Nanobody mutations at an interface with a Neisseriaceae nicotinamidase

The target is a nicotinamidase from Neisseriaceae, possibly a single domain of it: MSIVAIDIHPQKTFSELCPDELPIPDALSIVPHLNRQAALADYRVITKDVHSDNAEWHIEHQNEYPALDKAQNWVNHAVLGSEGYENLPGLPASDSYDFLVHIGLENNVHTFGACFHDMAENISTGLIEWLQSRNASTLIVGGLATEYCVQATVLQLCWYGEWQVIVNLDACRSLNSAEASRAVQNMKKAGAIIVEHTDELAALLN

The starting nanobody (VHH), numbered sequentially along the chain: DVQLQESGGGLVQAGGSLRLSCAASGSILSLYGIGWWRQAPGKEREFVARIYIGDFKILADSVKGRFTISIDSAENTLALQMNRLKPEDTAVYYCFAKGDGDYWGQGTQVTVSS

Computed backbone of the complex, before any changes:
Amino acid sequence: MSIVAIDIHPQKTFSELCPDELPIPDALSIVPHLNRQAALADYRVITKDVHSDNAEWHIEHQNEYPALDKAQNWVNHAVLGSEGYENLPGLPASDSYDFLVHIGLENNVHTFGACFHDMAENISTGLIEWLQSRNASTLIVGGLATEYCVQATVLQLCWYGEWQVIVNLDACRSLNSAEASRAVQNMKKAGAIIVEHTDELAALLN
Amino acid sequence: DVQLQESGGGLVQAGGSLRLSCAASGSILSLYGIGWWRQAPGKEREFVARIYIGDFKILADSVKGRFTISIDSAENTLALQMNRLKPEDTAVYYCFAKGDGDYWGQGTQVTVSS
Repeated sequence: MSIVAIDIHPQKTFSELCPDELPIPDALSIVPHLNRQAALADYRVITKDVHSDNAEWHIEHQNEYPALDKAQNWVNHAVLGSEGYENLPGLPASDSYDFLVHIGLENNVHTFGACFHDMAENISTGLIEWLQSRNASTLIVGGLATEYCVQATVLQLCWYGEWQVIVNLDACRSLNSAEASRAVQNMKKAGAIIVEHTDELAALLN
Repeated sequence: DVQLQESGGGLVQAGGSLRLSCAASGSILSLYGIGWWRQAPGKEREFVARIYIGDFKILADSVKGRFTISIDSAENTLALQMNRLKPEDTAVYYCFAKGDGDYWGQGTQVTVSS
């Protein structure tokens, strides 16, 4: 039985370091909390958003949908090899994590969850299988953004696996506080345990 | 097994609106997710919109701002409100539920004339 910490998309593209991409307010403050929760775990996993700047999906939608200016901004974030792809300062290098999951290189079609590449949830990223191979019993989740990739990944983890999923809100940040509050309720409904402060984790893990 | 039954398709002029419904044989709120996919002639089935446990909604970028997905828990139905319809929205629309397996409805035709 193992404890696994999962750092969801803790990348510069989602912070004030890349103000022209998809900055999330106060995103950098999650770093000490991600490091502290990982110190309580046997393994540490990172998931990373990654996109190609020449994805065919952009081109097909750009002229049909006026709101695509915002969707175009989505596609221009976390480009492989760019600054936005890099981990937030203060986190380990990606190659020092026990497992790395990439999402978004394949057709970038509308998935936020880290467990699958596709919207039908039929093409695994390997995250669930890796966790099972380590006999994971408890998952400690943090990352960016609470109401998007964190929520989507937590719902997948709660549905497709048999483990205790804990979400540490100190290690999460959001674009919209009302949407984040709804996301917290959805994760609770799916069976996740929500803690507000990193200090609460040690007692819960006993 | 979950049985799904779509209704509300039809012919509509470009710029018009339609509302699709999907009735489920069991409680929709007990499903992991329920939503809509569509298939135009000669094309692969493509994702349109989904609601996960609770009210987490995801819409395809091609329909954001035009389509709204919702659950009527009193009627135990999934709805898709489609506004500002375009000819490229012409397709058979399928209700899809994910629970202990994948469940598909029979589909309802939506035709948008130019």

Every structure and outcome here is a computed prediction, and no binding was measured.

The Y32D/Y52G mutant is disfavored by the calculation. In the starting nanobody, Tyr32 in CDR1 and Tyr52 in CDR2 both hydrogen bond to the target's Glu121. Tyr32 also lies against target residues Glu121, Trp159 and Tyr160, and Tyr52 against Leu155. The mutant binds in a different modelled pose, with Asp32 only grazing the target's Trp159 and Lys189 and Gly52 making no lasting contact. Losing both rings and their hydroxyls probably removes the anchorage around Glu121.

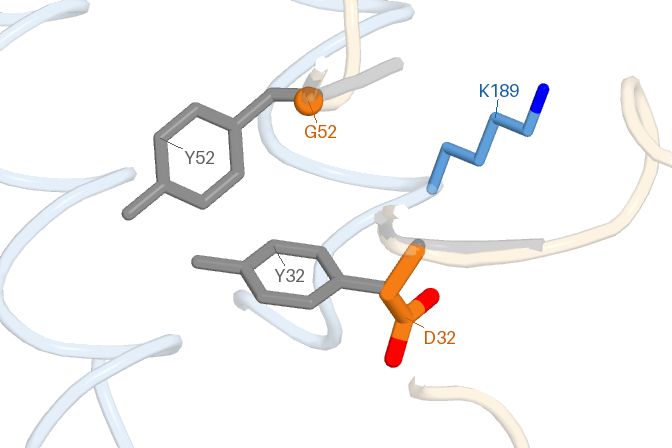
Y32D/Y52G near target Lys189, with the old binder laid onto the new pose, old side chains in gray, new ones in orange and target residues in blue. Here and below, any dashes link polar atoms that lie close in one sampled model; the text counts only contacts that most of the models share.

R50F/Y52G is far less likely to bind, by the model. The binder's Arg50, in CDR2, forms a salt bridge with target Glu121 and a hydrogen bond to the backbone of target Met119. Phenylalanine can do neither, and glycine again removes the Tyr52 hydroxyl. No reliable pose emerges, plausibly because the buried acid is left short of partners.

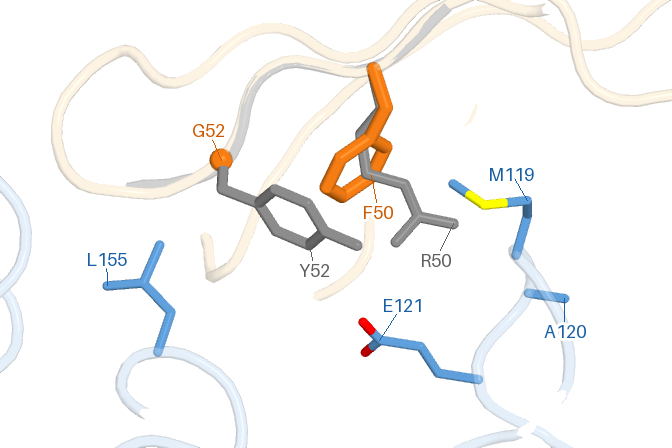
R50F/Y52G laid onto the earlier design's pose, beside target Met119, Ala120, Glu121 and Leu155.

The calculation strongly disfavors I53G/G99S. Ile53 in CDR2 rests on the target's Trp159 and Ala190, while Gly99 in CDR3 only brushes Trp159. The mutant cannot be placed with confidence. Glycine at 53 may loosen CDR2, or serine may not suit the backbone at 99, and the paired mutations leave the cause open.

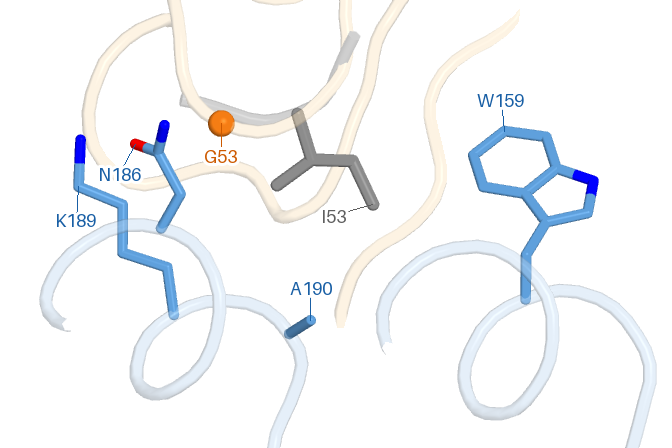
I53G with target Trp159, Asn186, Lys189 and Ala190.

I53Q/D100S is predicted to stabilize the complex and becomes the parent sequence. The pose shifts, and Gln53 keeps only a glancing contact with target Trp159, giving up the isoleucine's packing there and on Ala190. Ser100 in CDR3 is as marginal against Trp159 as the aspartate was. These contacts do not explain the gain, and neither mutation can be credited alone, but hydrophobic packing at 53 appears dispensable.

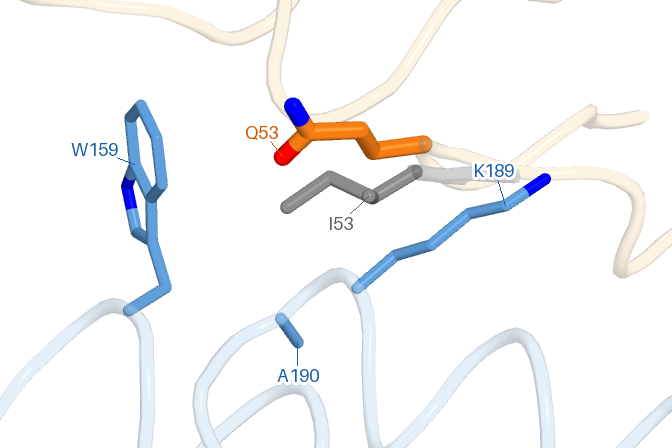
I53Q with target Trp159, Lys189 and Ala190.

Y32F is predicted to destabilize the complex severely. Phenylalanine keeps the ring that lies against the target's Trp159 and Tyr160 and lacks only the hydroxyl that bonds to Glu121, yet no trustworthy pose remains. This single mutation suggests that the hydrogen bond is central to what Tyr32 contributes.

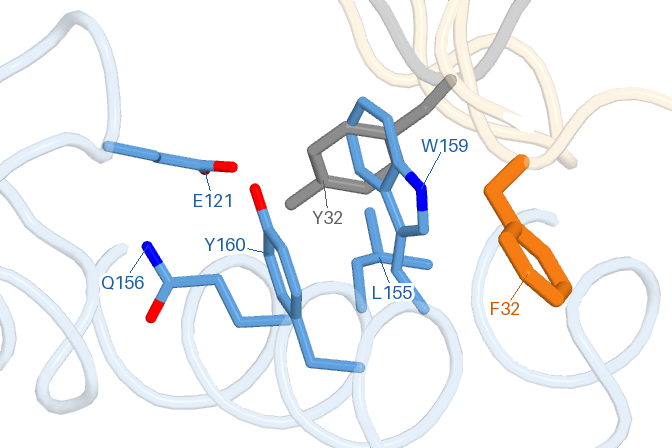
Y32F with target Glu121, Leu155, Gln156, Trp159 and Tyr160.

By the model, K98T/S100T is much less likely to bind. In the parent sequence, Lys98 of CDR3 lies along target Glu121 and hydrogen bonds to the target's Ala120 backbone and Asn122. Thr98 only skims target Tyr160, Thr100 loses the faint contact with Trp159, and the binder's Tyr52 comes off target Leu155. Threonine at 98 is probably too short to reach the loop, although the mutation at 100 may share the cost.

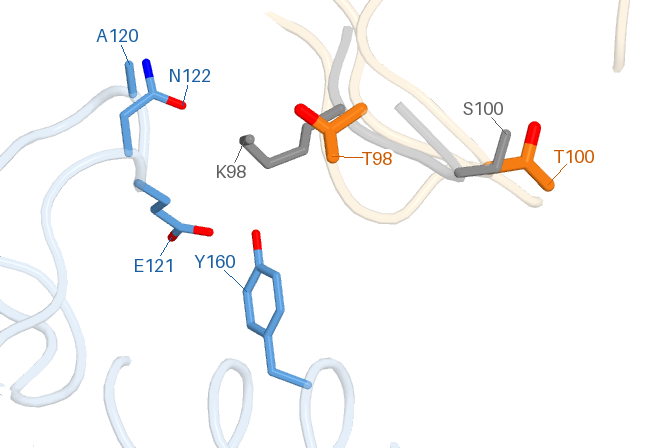
K98T/S100T with target Ala120, Glu121, Asn122 and Tyr160.

D102G is heavily disfavored by the calculation. Asp102 in CDR3 hydrogen bonds to target Asn122, whereas glycine makes no stable contact. The pose shifts, and the binder's Lys98 no longer lies against target Glu121. The aspartate may therefore help position CDR3 as well as touch the target.

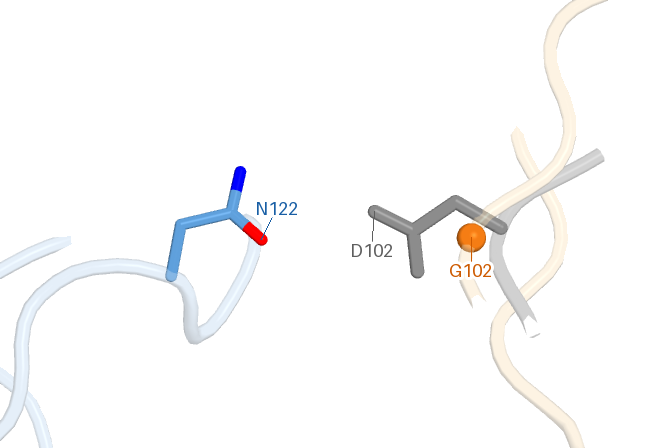
D102G with target Asn122.

For Y32F/Y52N, the model predicts a greatly destabilized complex. Both tyrosine hydroxyls that bond to target Glu121 are gone, and no dependable pose is found. Asparagine can donate a hydrogen bond but has less reach than tyrosine and no ring to cover target Leu155. Since Y32F alone has a similar effect, this mutant says little about position 52 itself.

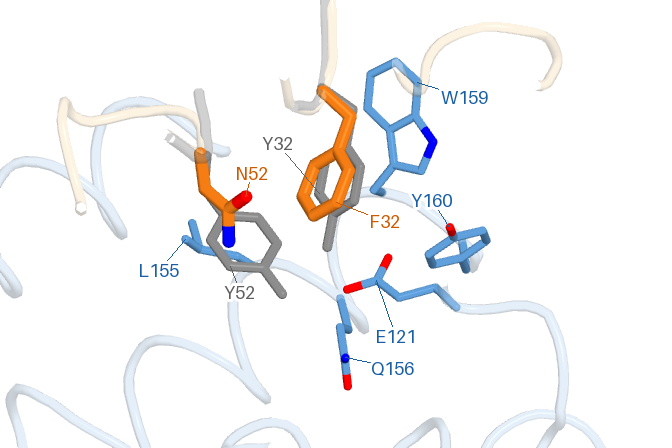
Y32F/Y52N laid onto the earlier design's pose, beside target Glu121, Leu155, Trp159 and Tyr160.

G54Y/F56Y, in CDR2, is far less likely to bind, by the model. Gly54 only brushes target Asn186, while Tyr54 leans on target Lys189. Tyr56 covers the same helical patch of the target as Phe56, made of Gln151, Ala152 and Leu155. The contacts alone do not account for the loss, which could reflect a poorly accommodated hydroxyl at 56 or strain from replacing the glycine.

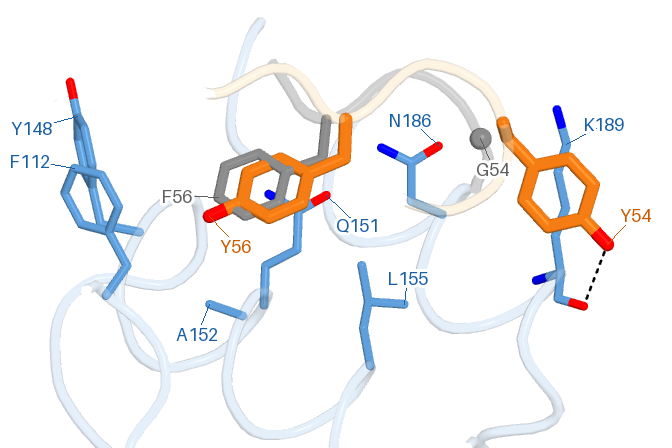
G54Y/F56Y with target Gln151, Ala152, Leu155, Asn186 and Lys189.

The calculation weighs heavily against Y32R/F56L, which has no reliable pose. Arginine could in principle pair with target Glu121, but it may not reproduce the fit of the Tyr32 ring against Trp159 and Tyr160. Leucine stays hydrophobic but offers less flat surface than Phe56 to the target's Gln151, Ala152 and Leu155. Either mutation could be responsible.

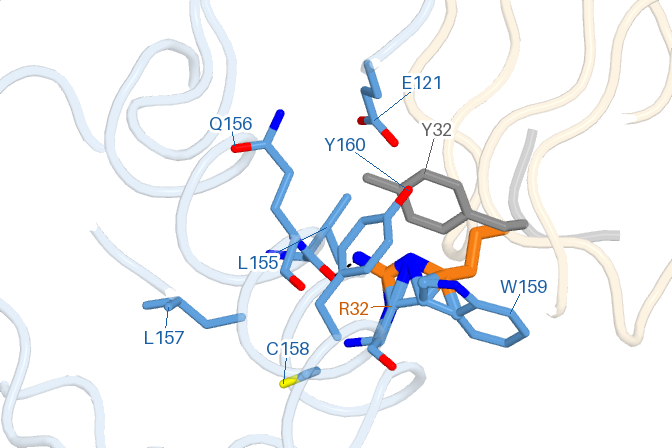
Y32R with target Glu121, Leu155, Gln156, Trp159 and Tyr160.

K98R is favored by the calculation and is carried into the parent sequence. Arg98 keeps the lysine's hydrogen bonds to the target's Ala120 backbone and Asn122, and adds bonds to the Glu121 backbone and Tyr160. Its longer side chain and broad guanidinium group probably let it engage more acceptors at once. Elsewhere, the binder's Asp55 gains a hydrogen bond to target Asn186, while Ile58 leaves target Met119 and Asp102 loses its bond to Asn122, so those last contacts seem expendable once arginine is present.

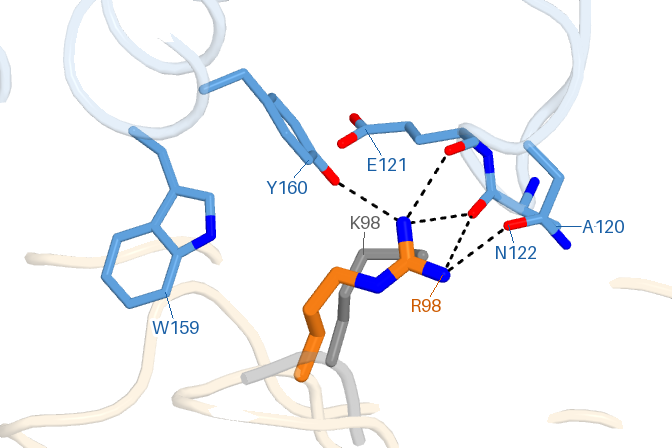
K98R with target Ala120, Glu121, Asn122, Trp159 and Tyr160.

G54T/F56N is predicted to destabilize the complex greatly. Gly54 sits at the fringe of the target's Asn186 and Lys189, and Phe56 covers its Gln151, Ala152 and Leu155. The model finds no convincing placement for the mutant. A small polar asparagine would cover that largely nonpolar patch poorly, and branched threonine may constrain the CDR2 turn.

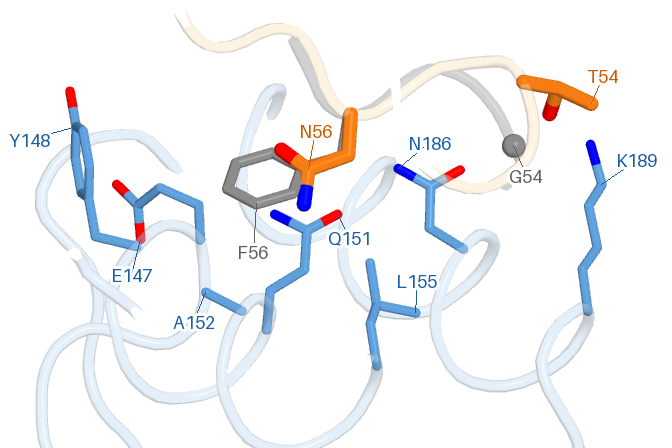
G54T/F56N laid onto the earlier design's pose, beside target Gln151, Ala152, Leu155, Asn186 and Lys189.

With F56R alone, the nanobody is much less likely to bind, by the model. The ring's contacts with target Gln151, Ala152 and Leu155 give way to an uncertain pose. Arginine has ample size, so the likely problem is placing a flexible, charged group on a surface that suits a flat, nonpolar one.

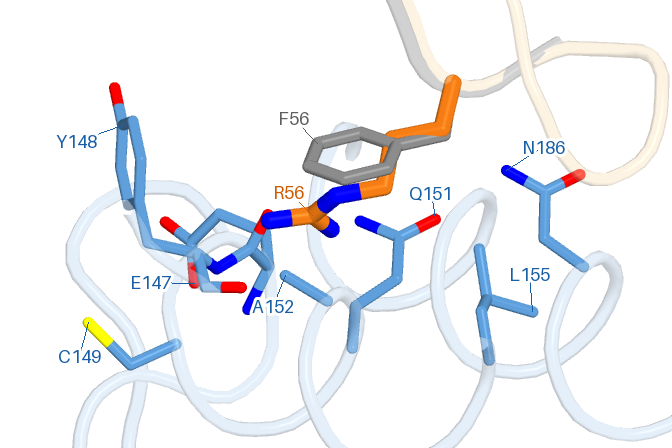
F56R laid onto the earlier design's pose, beside target Glu147, Tyr148, Gln151, Ala152 and Leu155.

F56T/I58P is strongly disfavored by the calculation and also lacks a credible pose. Threonine is much smaller than the ring it replaces on the target's Gln151, Ala152 and Leu155. Proline replaces Ile58, the CDR2 residue resting on target Phe112, and may distort the strand because it has no backbone NH. The two effects cannot be separated.

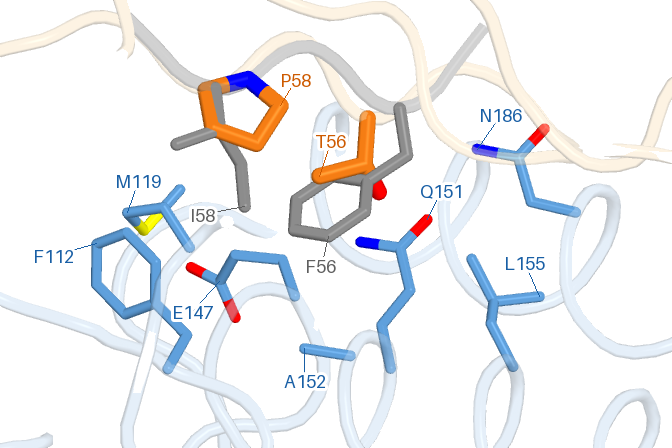
F56T/I58P laid onto the earlier design's pose, beside target Phe112, Met119, Gln151, Ala152 and Leu155.

On its own, G54Y is predicted to destabilize the complex. Where glycine hardly meets the target, Tyr54 lies against its Asn186, Lys189 and Ala190, with backbone-mediated hydrogen bonds to Asn186 and Lys189. The binder's Tyr52, Ile58 and Asp61 also pick up contacts with target Glu121, Met119 and Leu68, respectively. However, the salt bridges from Arg50 to target Glu121 and from Asp55 to target Arg182 are lost, and Tyr52 leaves Leu155. The new contacts apparently do not repay the disruption of established ones.

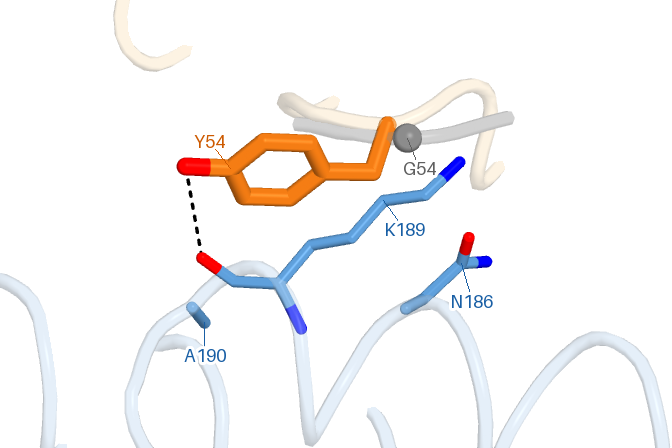
G54Y with target Asn186, Lys189 and Ala190.

The G33S mutant is more likely to bind, by the model, and becomes the parent sequence. Neither glycine nor serine at this CDR1 position makes lasting contact with the target. The visible change is at the binder's Tyr52, which now lies against target Glu121 as well as hydrogen bonding to it. The benefit is presumably indirect, perhaps from a steadier backbone beside Tyr32.

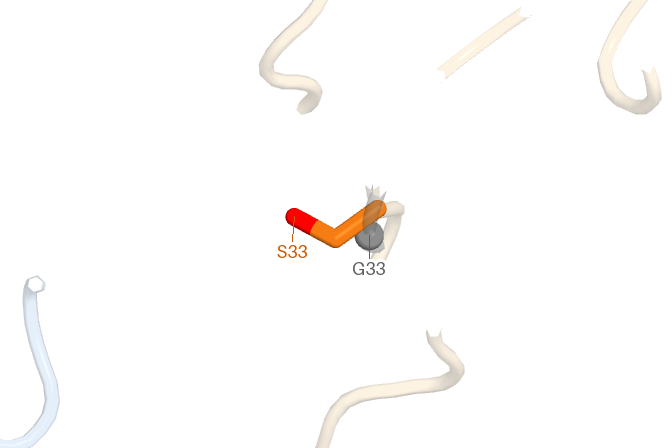
G33S, with no target residue close enough to be drawn.

The calculation strongly disfavors D55T. Asp55 in CDR2 lies against target Arg182, forms a salt bridge with it, and hydrogen bonds to target Asn186 through both backbone and side chain. Thr55 retains hydrogen bonding to Asn186 but loses Arg182, the pose shifts, and the binder's Tyr52 slips off target Leu155. A neutral polar group seems unable to stand in for the charge.

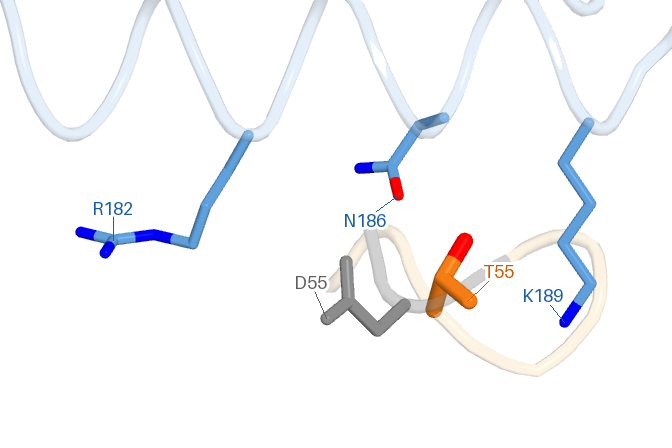
D55T with target Arg182, Asn186 and Lys189.

D55V is predicted to destabilize the complex markedly. Valine merely rests against target Asn186, with neither the aspartate's hydrogen bonds nor its salt bridge to Arg182, and Tyr52 again loses target Leu155. Both replacements at 55 are uncharged and branched at the beta carbon, so lost charge and an altered turn are each plausible causes.

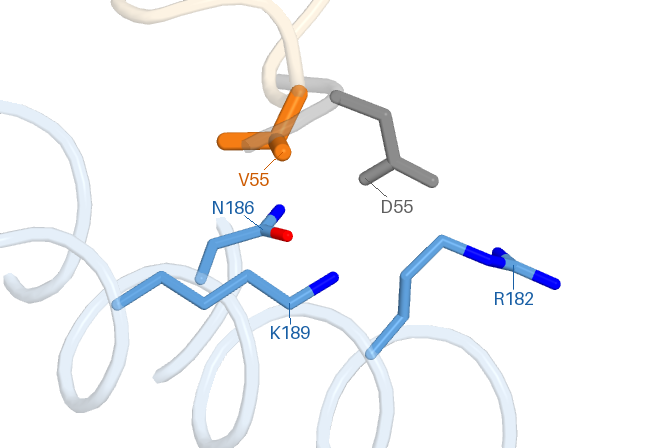
D55V with target Arg182, Asn186 and Lys189.

The best design overall carries G33S/I53Q/K98R/D100S. It has a confidently predicted interface and, by the model, is far more likely to bind than the starting nanobody.

Its sequence is: DVQLQESGGGLVQAGGSLRLSCAASGSILSLYSIGWWRQAPGKEREFVARIYQGDFKILADSVKGRFTISIDSAENTLALQMNRLKPEDTAVYYCFARGSGDYWGQGTQVTVSS

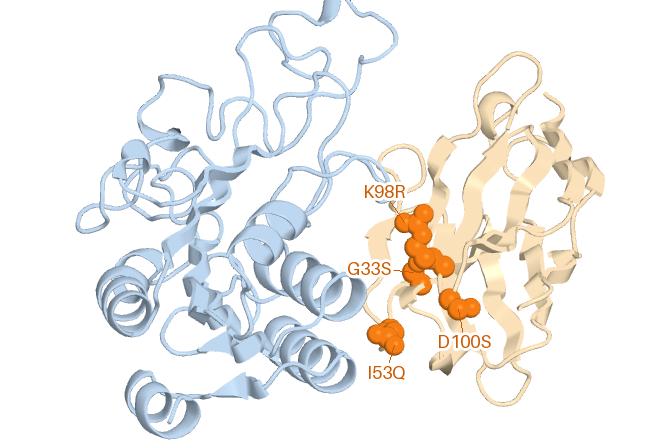
The whole final complex, with the target in pale blue, the binder in pale orange and the side chains that differ from the start as orange spheres.

The predictions favor a binder that surrounds the target's Met119 to Asn122 loop, especially Glu121, with hydrogen bond donors. On the binder, this means tyrosine at 32, whose hydroxyl reaches Glu121 while its ring meets Trp159 and Tyr160, and arginine at 98, which bonds to the loop and to Tyr160. Arg50 and Tyr52 complete the grip on Glu121, though they are only mutated in pairs. The framework's Trp37 and Phe47 cover target Met119, and Asp61 touches target Trp74, but these positions are untested.

Along the target's helices, the calculation favors phenylalanine at binder position 56 over Gln151, Ala152 and Leu155, and aspartate at 55 facing Arg182 and Asn186. It also prefers keeping the binder's Gly54, with serine at 33 and the Gln53 and Ser100 pair, although none of these makes substantial target contact. The predictions argue against removing the Tyr32 hydroxyl, putting a charged or small polar residue at 56, neutralizing Asp55, shortening the side chain at 98, and using glycine at 102, at least alongside Lys98. Added bulk that gains peripheral contacts while breaking the salt bridges is also disfavored, as is every mutant here that is seen to pull Tyr52 off the target's Leu155.